# Tuning a minibinder against a C_GCAxxG_C_C family protein

The target is a C_GCAxxG_C_C family protein from Kiritimatiellota, possibly a single domain of it. Its binding site spans two helical stretches and the loops beside them, facing an 80-residue minibinder. Every structure and outcome here is a computational prediction, and none comes from an assay.

Target sequence: MEPLKKTEQLIETGFFSDRDFNCAESVLAAANKTYGWELPHDALKLASGFGGGVGGQELLCGALSGGVMALGKLFVQDRAHESNLIKTIIQEYFDLFEKEMGSNECAPLKEMHRTESEGCLQVIQASTRCLDRIVEKYQAQLNGS

Starting binder: MNLSPKLERFVAYGQAHLRREARRQGARDLADFPEAEAEKSINELASNIKNLSEDERAIWIEAMMEAYREEARENRRARQ

At the outset, the binder's first helix runs past target E98, K99, E111 and M112. Its second helix sits near M101 and G102, and the following loop meets M112 and H113. Throughout, residues numbered above 80 belong to the target and the rest to the binder. Each variant is built on, and compared with, the best design so far.

## Helix 2 and the adjoining loop

Problem: What does Q25R/L45S do to the starting design?

Solution: It comes out far behind in the prediction. Binder L45 rests against target M101 and G102, whereas serine makes no lasting contact. Position 25 stays clear of the target either way. Elsewhere, the salt bridge from binder E21 to target K99 disappears, along with contacts from H17 and R20.

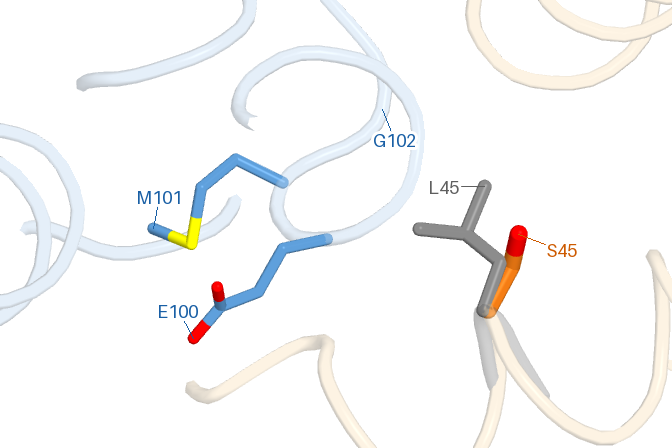
L45S near target E100, M101 and G102, with the old side chain gray, the new one orange and target residues blue. Each close-up shows one of several predicted models, with close polar atoms joined by dashes; only those that persist from model to model count as bonds in the text.

Problem: How does S41T/L45S fare?

Solution: The pair is predicted to impair binding. Neither serine nor threonine at 41 holds a contact, and S45 again lets go of target M101 and G102. Binder H17 also loses touch with K99, and K50 with Q122.

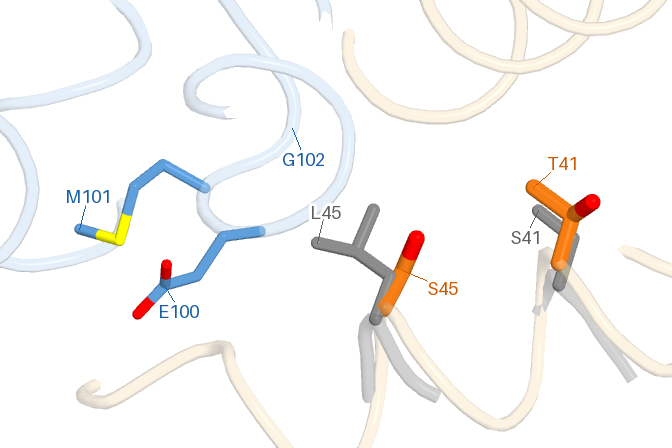
L45S and S41T, with target E100, M101 and G102.

Problem: What happens with K50S/W60Y?

Solution: This variant comes out behind in the prediction. Serine keeps the backbone hydrogen bond to target M112 and the contact with H113, but cannot reach T115 or Q122. Position 60, in helix 3, is off the interface before and after, so any effect there would be indirect.

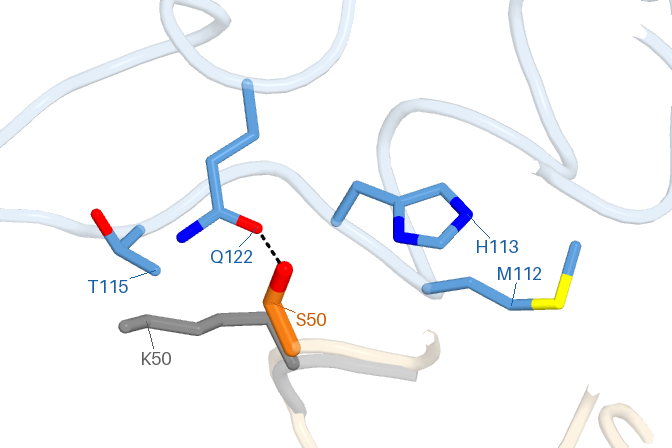
K50S beside target M112, H113, T115 and Q122.

Problem: And K50V on its own?

Solution: Predicted binding is about unchanged, so the starting design stays. Valine keeps and loses the same contacts as serine did. Reaching target T115 and Q122 therefore seems dispensable, and the contacts alone do not explain the previous result.

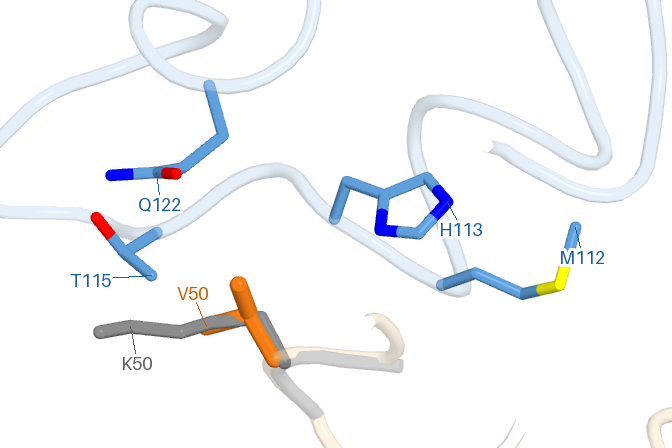
K50V beside target M112, H113, T115 and Q122.

## Helix 1 and neighboring position 45

Problem: What is the effect of Y13V/R20H/L45I?

Solution: Together, these swaps are predicted to impair binding. Binder Y13 lies across target P108, E111 and M112 and hydrogen-bonds to E111, while valine touches only P108 and M112. Histidine at 20 merely grazes E98, where arginine forms a salt bridge, and I45 keeps G102 but loses M101. Any of these losses could contribute.

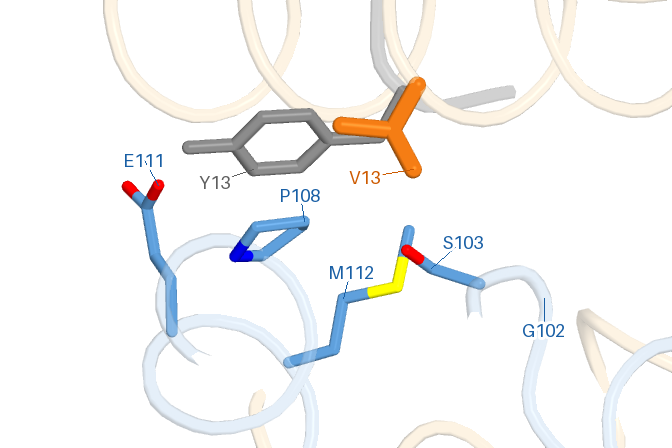
Y13V, with target G102, S103, P108, E111 and M112.

Problem: What does L45S do alone?

Solution: It falls far behind in the prediction. The contacts with target M101 and G102 vanish, and binder H17 comes away from K99. In this background, leucine appears to supply a nonpolar contact for which serine offers no replacement.

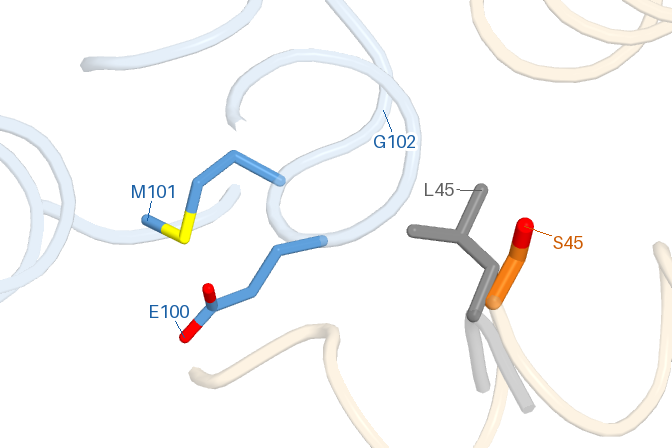
L45S near target E100, M101 and G102.

Problem: Where does H17N/E21L land?

Solution: It comes out ahead in the prediction and becomes the best design so far. Binder H17 hydrogen-bonds to target E98, and the smaller asparagine bonds to that residue's backbone, staying by G102 but leaving K99. L21 trades a salt bridge with K99 for nonpolar contact, plausibly along the lysine's hydrocarbon stem. Binder N48 and I49 also gain contacts with E100 and H113. The two swaps share the credit.

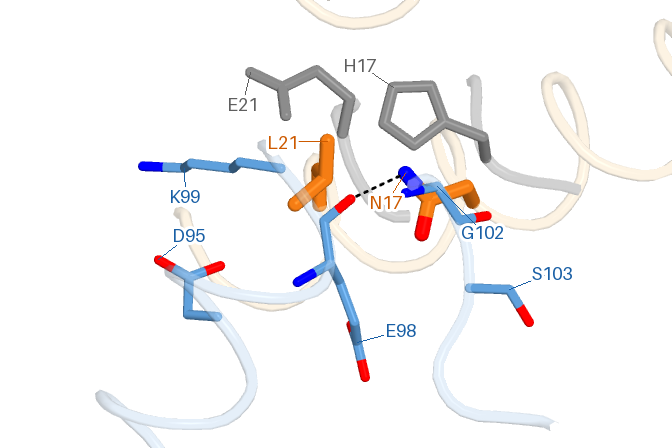
H17N and E21L, with target D95, E98, K99, G102 and S103.

Problem: With those swaps carried forward, what does Y13R/L45M do?

Solution: It is predicted to impair binding severely. R13 forms a salt bridge with target E111 but loses the aromatic ring's contact with M112. M45 touches G102 without M101, and binder E44 ends up near the like-charged E100. The added charge pair apparently cannot offset these changes.

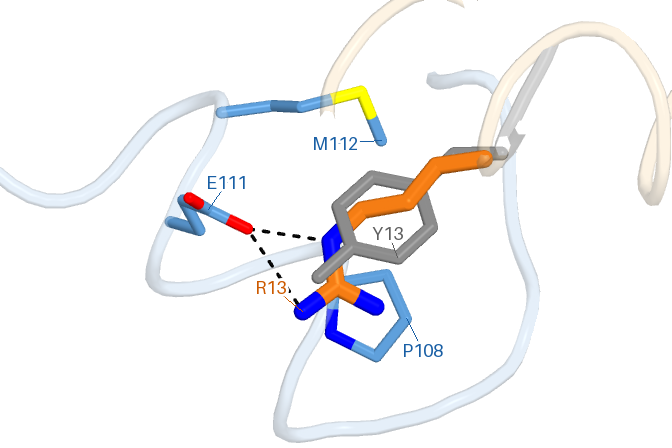
Y13R beside target P108, E111 and M112.

## Helix 1 and the target's acidic patches

Problem: How does R9L/F10M/K50R compare?

Solution: The prediction puts it far behind. Leucine at 9 still touches target E111 but cannot form a salt bridge, while M10 keeps the phenylalanine's partners, E111 and M112. R50 retains only Q122, losing the backbone bond to M112. Hydrogen bonds from binder Y13 and N17 go too, suggesting a disturbance across the interface.

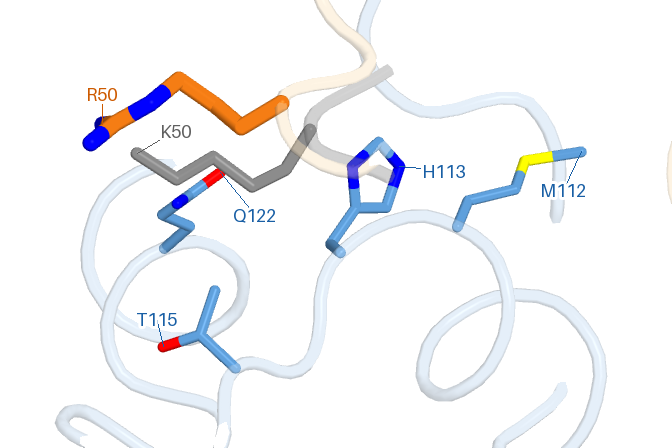
K50R, with target M112, H113, T115 and Q122.

Problem: What follows from F10V/R24H?

Solution: A large loss of binding is predicted. Valine at 10 reaches target M112 but no longer E111. H24 hydrogen-bonds to D95 and gives up the arginine's salt bridge with E98. Both new side chains are shorter, and lost reach may be the cost.

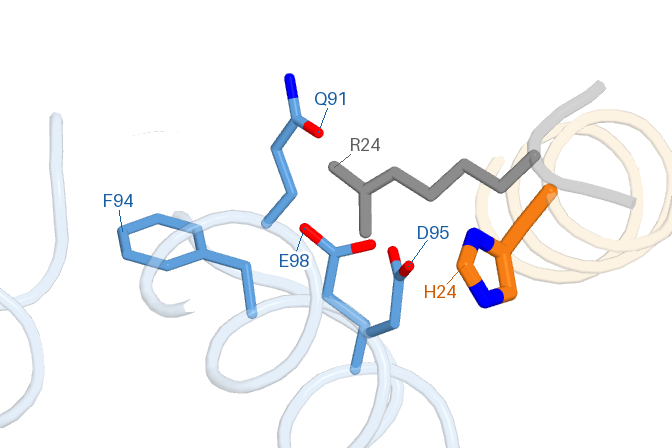
R24H near target Q91, F94, D95 and E98.

Problem: What about Y13L/N17R/K50L?

Solution: This variant comes out far behind in the prediction. It cannot be placed reliably on the target, so its contacts are unknown. The replaced residues had hydrogen-bonded to target E111, E98 and M112, respectively, but no single swap can be blamed.

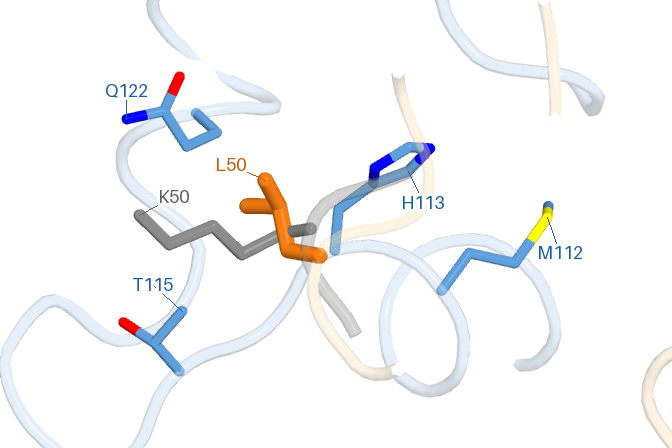
K50L, with target M112, H113, T115 and Q122.

Problem: How does the interface respond to R9E/R20L/Q25F?

Solution: The combination is predicted to impair binding. E9 puts a negative charge beside target E111 in place of a salt bridge, and binder Y13 loses its hydrogen bond there. L20 only brushes E98 and N104, while F25 finds no stable partner. Removing arginines from this acidic surface is a likely cause.

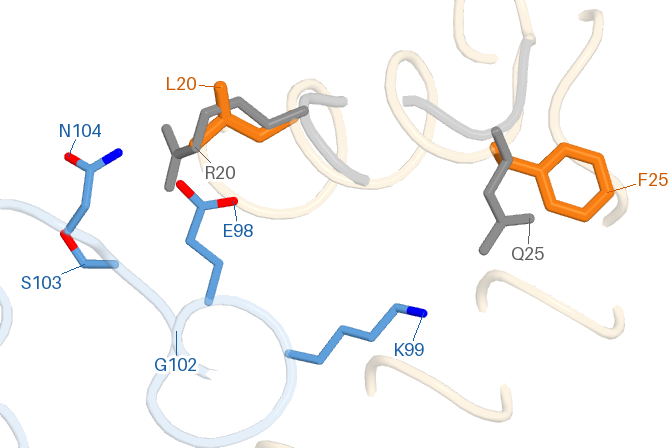
R20L and Q25F, with target E98, K99, G102, S103 and N104.

## The loop and the end of helix 2

Problem: What does Q25M/K50R change?

Solution: It comes out about level in the prediction and is not kept. R50 preserves the lysine's contacts, including the backbone bond to target M112, and adds a salt bridge with E118. M25 loses a faint contact with K99. The extra bridge brings no evident net gain, perhaps because it is exposed to water.

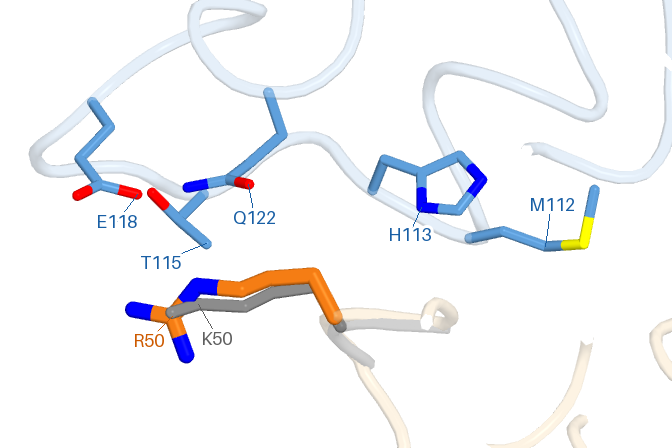
K50R beside target M112, H113, T115, E118 and Q122.

Problem: How does N48K perform?

Solution: This swap is predicted to impair binding. Lysine gains a salt bridge with target E100 but loses the asparagine's hydrogen bond to the E100 backbone, and it approaches the positive R129. Binder R24 also loses its bridge to E98. A neutral amide seems better suited to a spot between opposite charges.

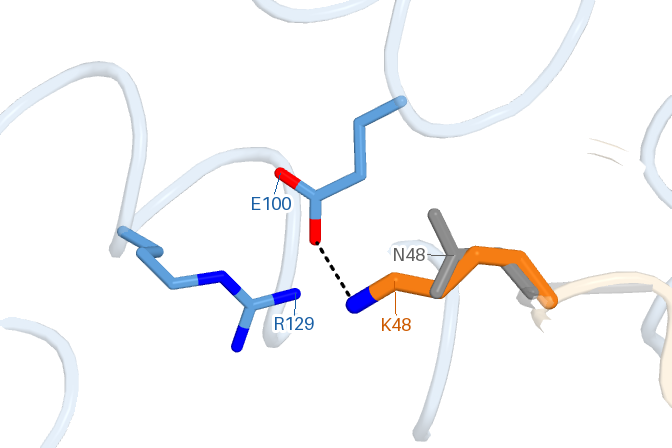
K48 from the N48K swap, with target E100 and R129.

Problem: What does L45S do with N17 and L21 in place?

Solution: It comes out ahead in the prediction and is carried forward. Serine gives up target M101 and G102 as before, but now hydrogen-bonds to the backbone of K99, including through its own backbone. Binder N17 gains a bond to the S103 backbone, and R20 moves its salt bridge from E98 to E105. The earlier helix 1 swaps probably allow a different seating, in which a small polar residue has a partner.

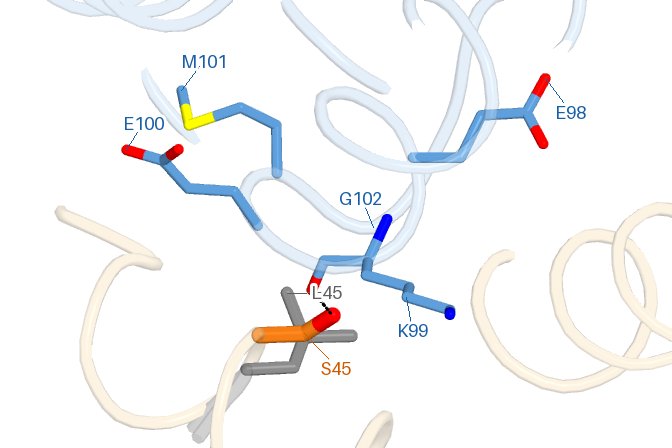
L45S, with target E98, K99, E100, M101 and G102.

Problem: What comes of R9V/E44D/S45R?

Solution: Binding is predicted to be greatly impaired. No trustworthy complex emerges, so the new contacts cannot be read. The swaps remove the arginine paired with target E111, shorten an acid beside K99 and E100, and put a bulky residue where serine met the K99 backbone.

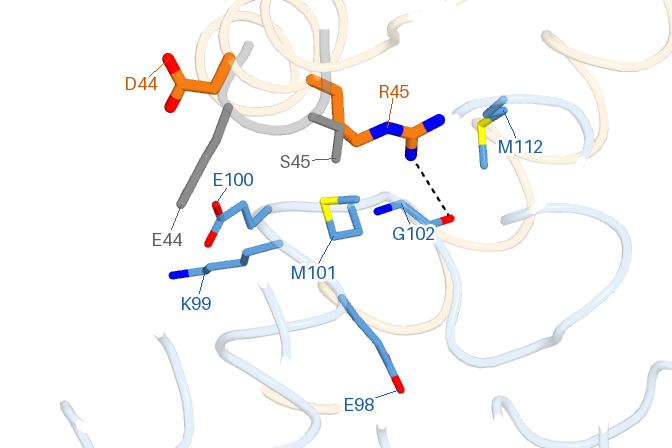
S45R and E44D, with target E98, K99, E100, M101, G102 and M112.

## The rim around target K99

Problem: How does Q25R/S41T/K50V turn out?

Solution: It is predicted to improve binding and becomes the best design so far. Binder Q25 and S41 only skim the target. R25 now forms a salt bridge with D95, despite the nearby positive K99, and T41 settles against K99. V50 keeps the backbone bond to M112 while releasing H113 and T115. Since K50V was neutral earlier, the other swaps may drive the gain, though neither is tested alone.

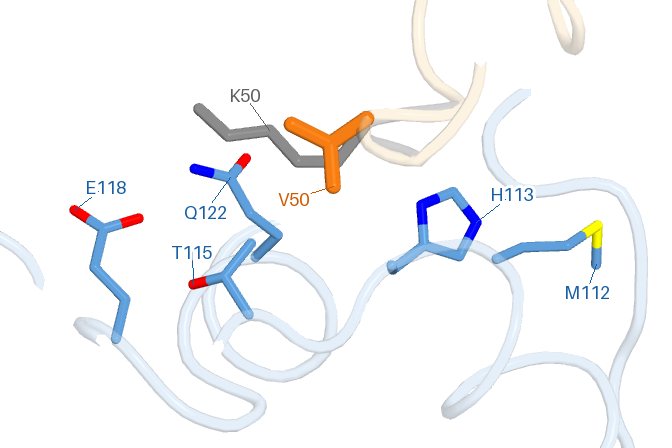
K50V beside target M112, H113, T115, E118 and Q122.

Problem: What is the result of R25E/E37Q/S45V?

Solution: The prediction is roughly a tie, so these swaps are not adopted. E25 reverses the arginine's arrangement, pairing with target K99 while sitting near the like-charged D95. Q37 loses a salt bridge to K99, and V45 exchanges hydrogen bonds for contact with M101 and G102. Gains and losses may cancel.

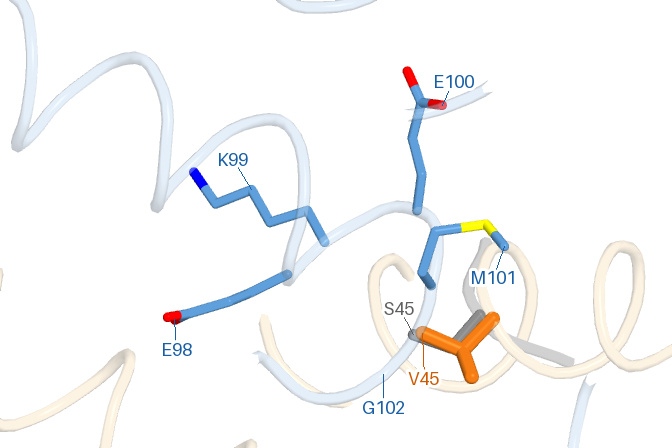
S45V, with target E98, K99, E100, M101 and G102.

## The whole interface

The best design overall carries H17N/E21L/Q25R/S41T/L45S/K50V. It comes out far ahead of the start in the prediction, with a confidently modelled interface.

Final binder: MNLSPKLERFVAYGQANLRRLARRRGARDLADFPEAEAEKTINESASNIVNLSEDERAIWIEAMMEAYREEARENRRARQ

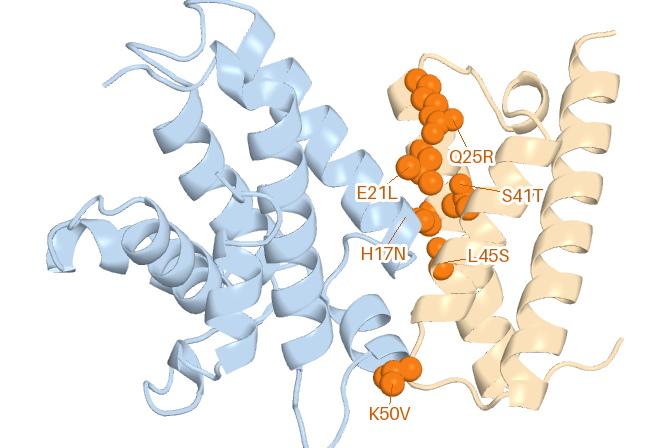
The final complex, with the target pale blue, the binder pale orange and side chains that differ from the start as orange spheres.

What does this target want from a binder? Around target P108, E111 and M112, the predictions favor aromatic residues at binder positions 10 and 13, with arginine at 9. They also favor arginines at 20 and 24, facing the acidic D95, E98 and E105. Every variant replacing one of these falls behind, although always with other swaps present.

Near target E98 and K99, the favored combination is a small amide at 17 and leucine at 21, supported by T41 and R25. Position 45 depends on its surroundings: leucine beats serine in the starting design, and serine wins once N17 and L21 are present.

Binder N48 and the loop through N51 grip mainly the target's backbone. Position 50 tolerates lysine, arginine or valine in variants that keep its backbone bond to M112.

The predictions argue against lysine at 48, against stripping helix 1 of its aromatics and arginines, and against assuming that an extra salt bridge will help.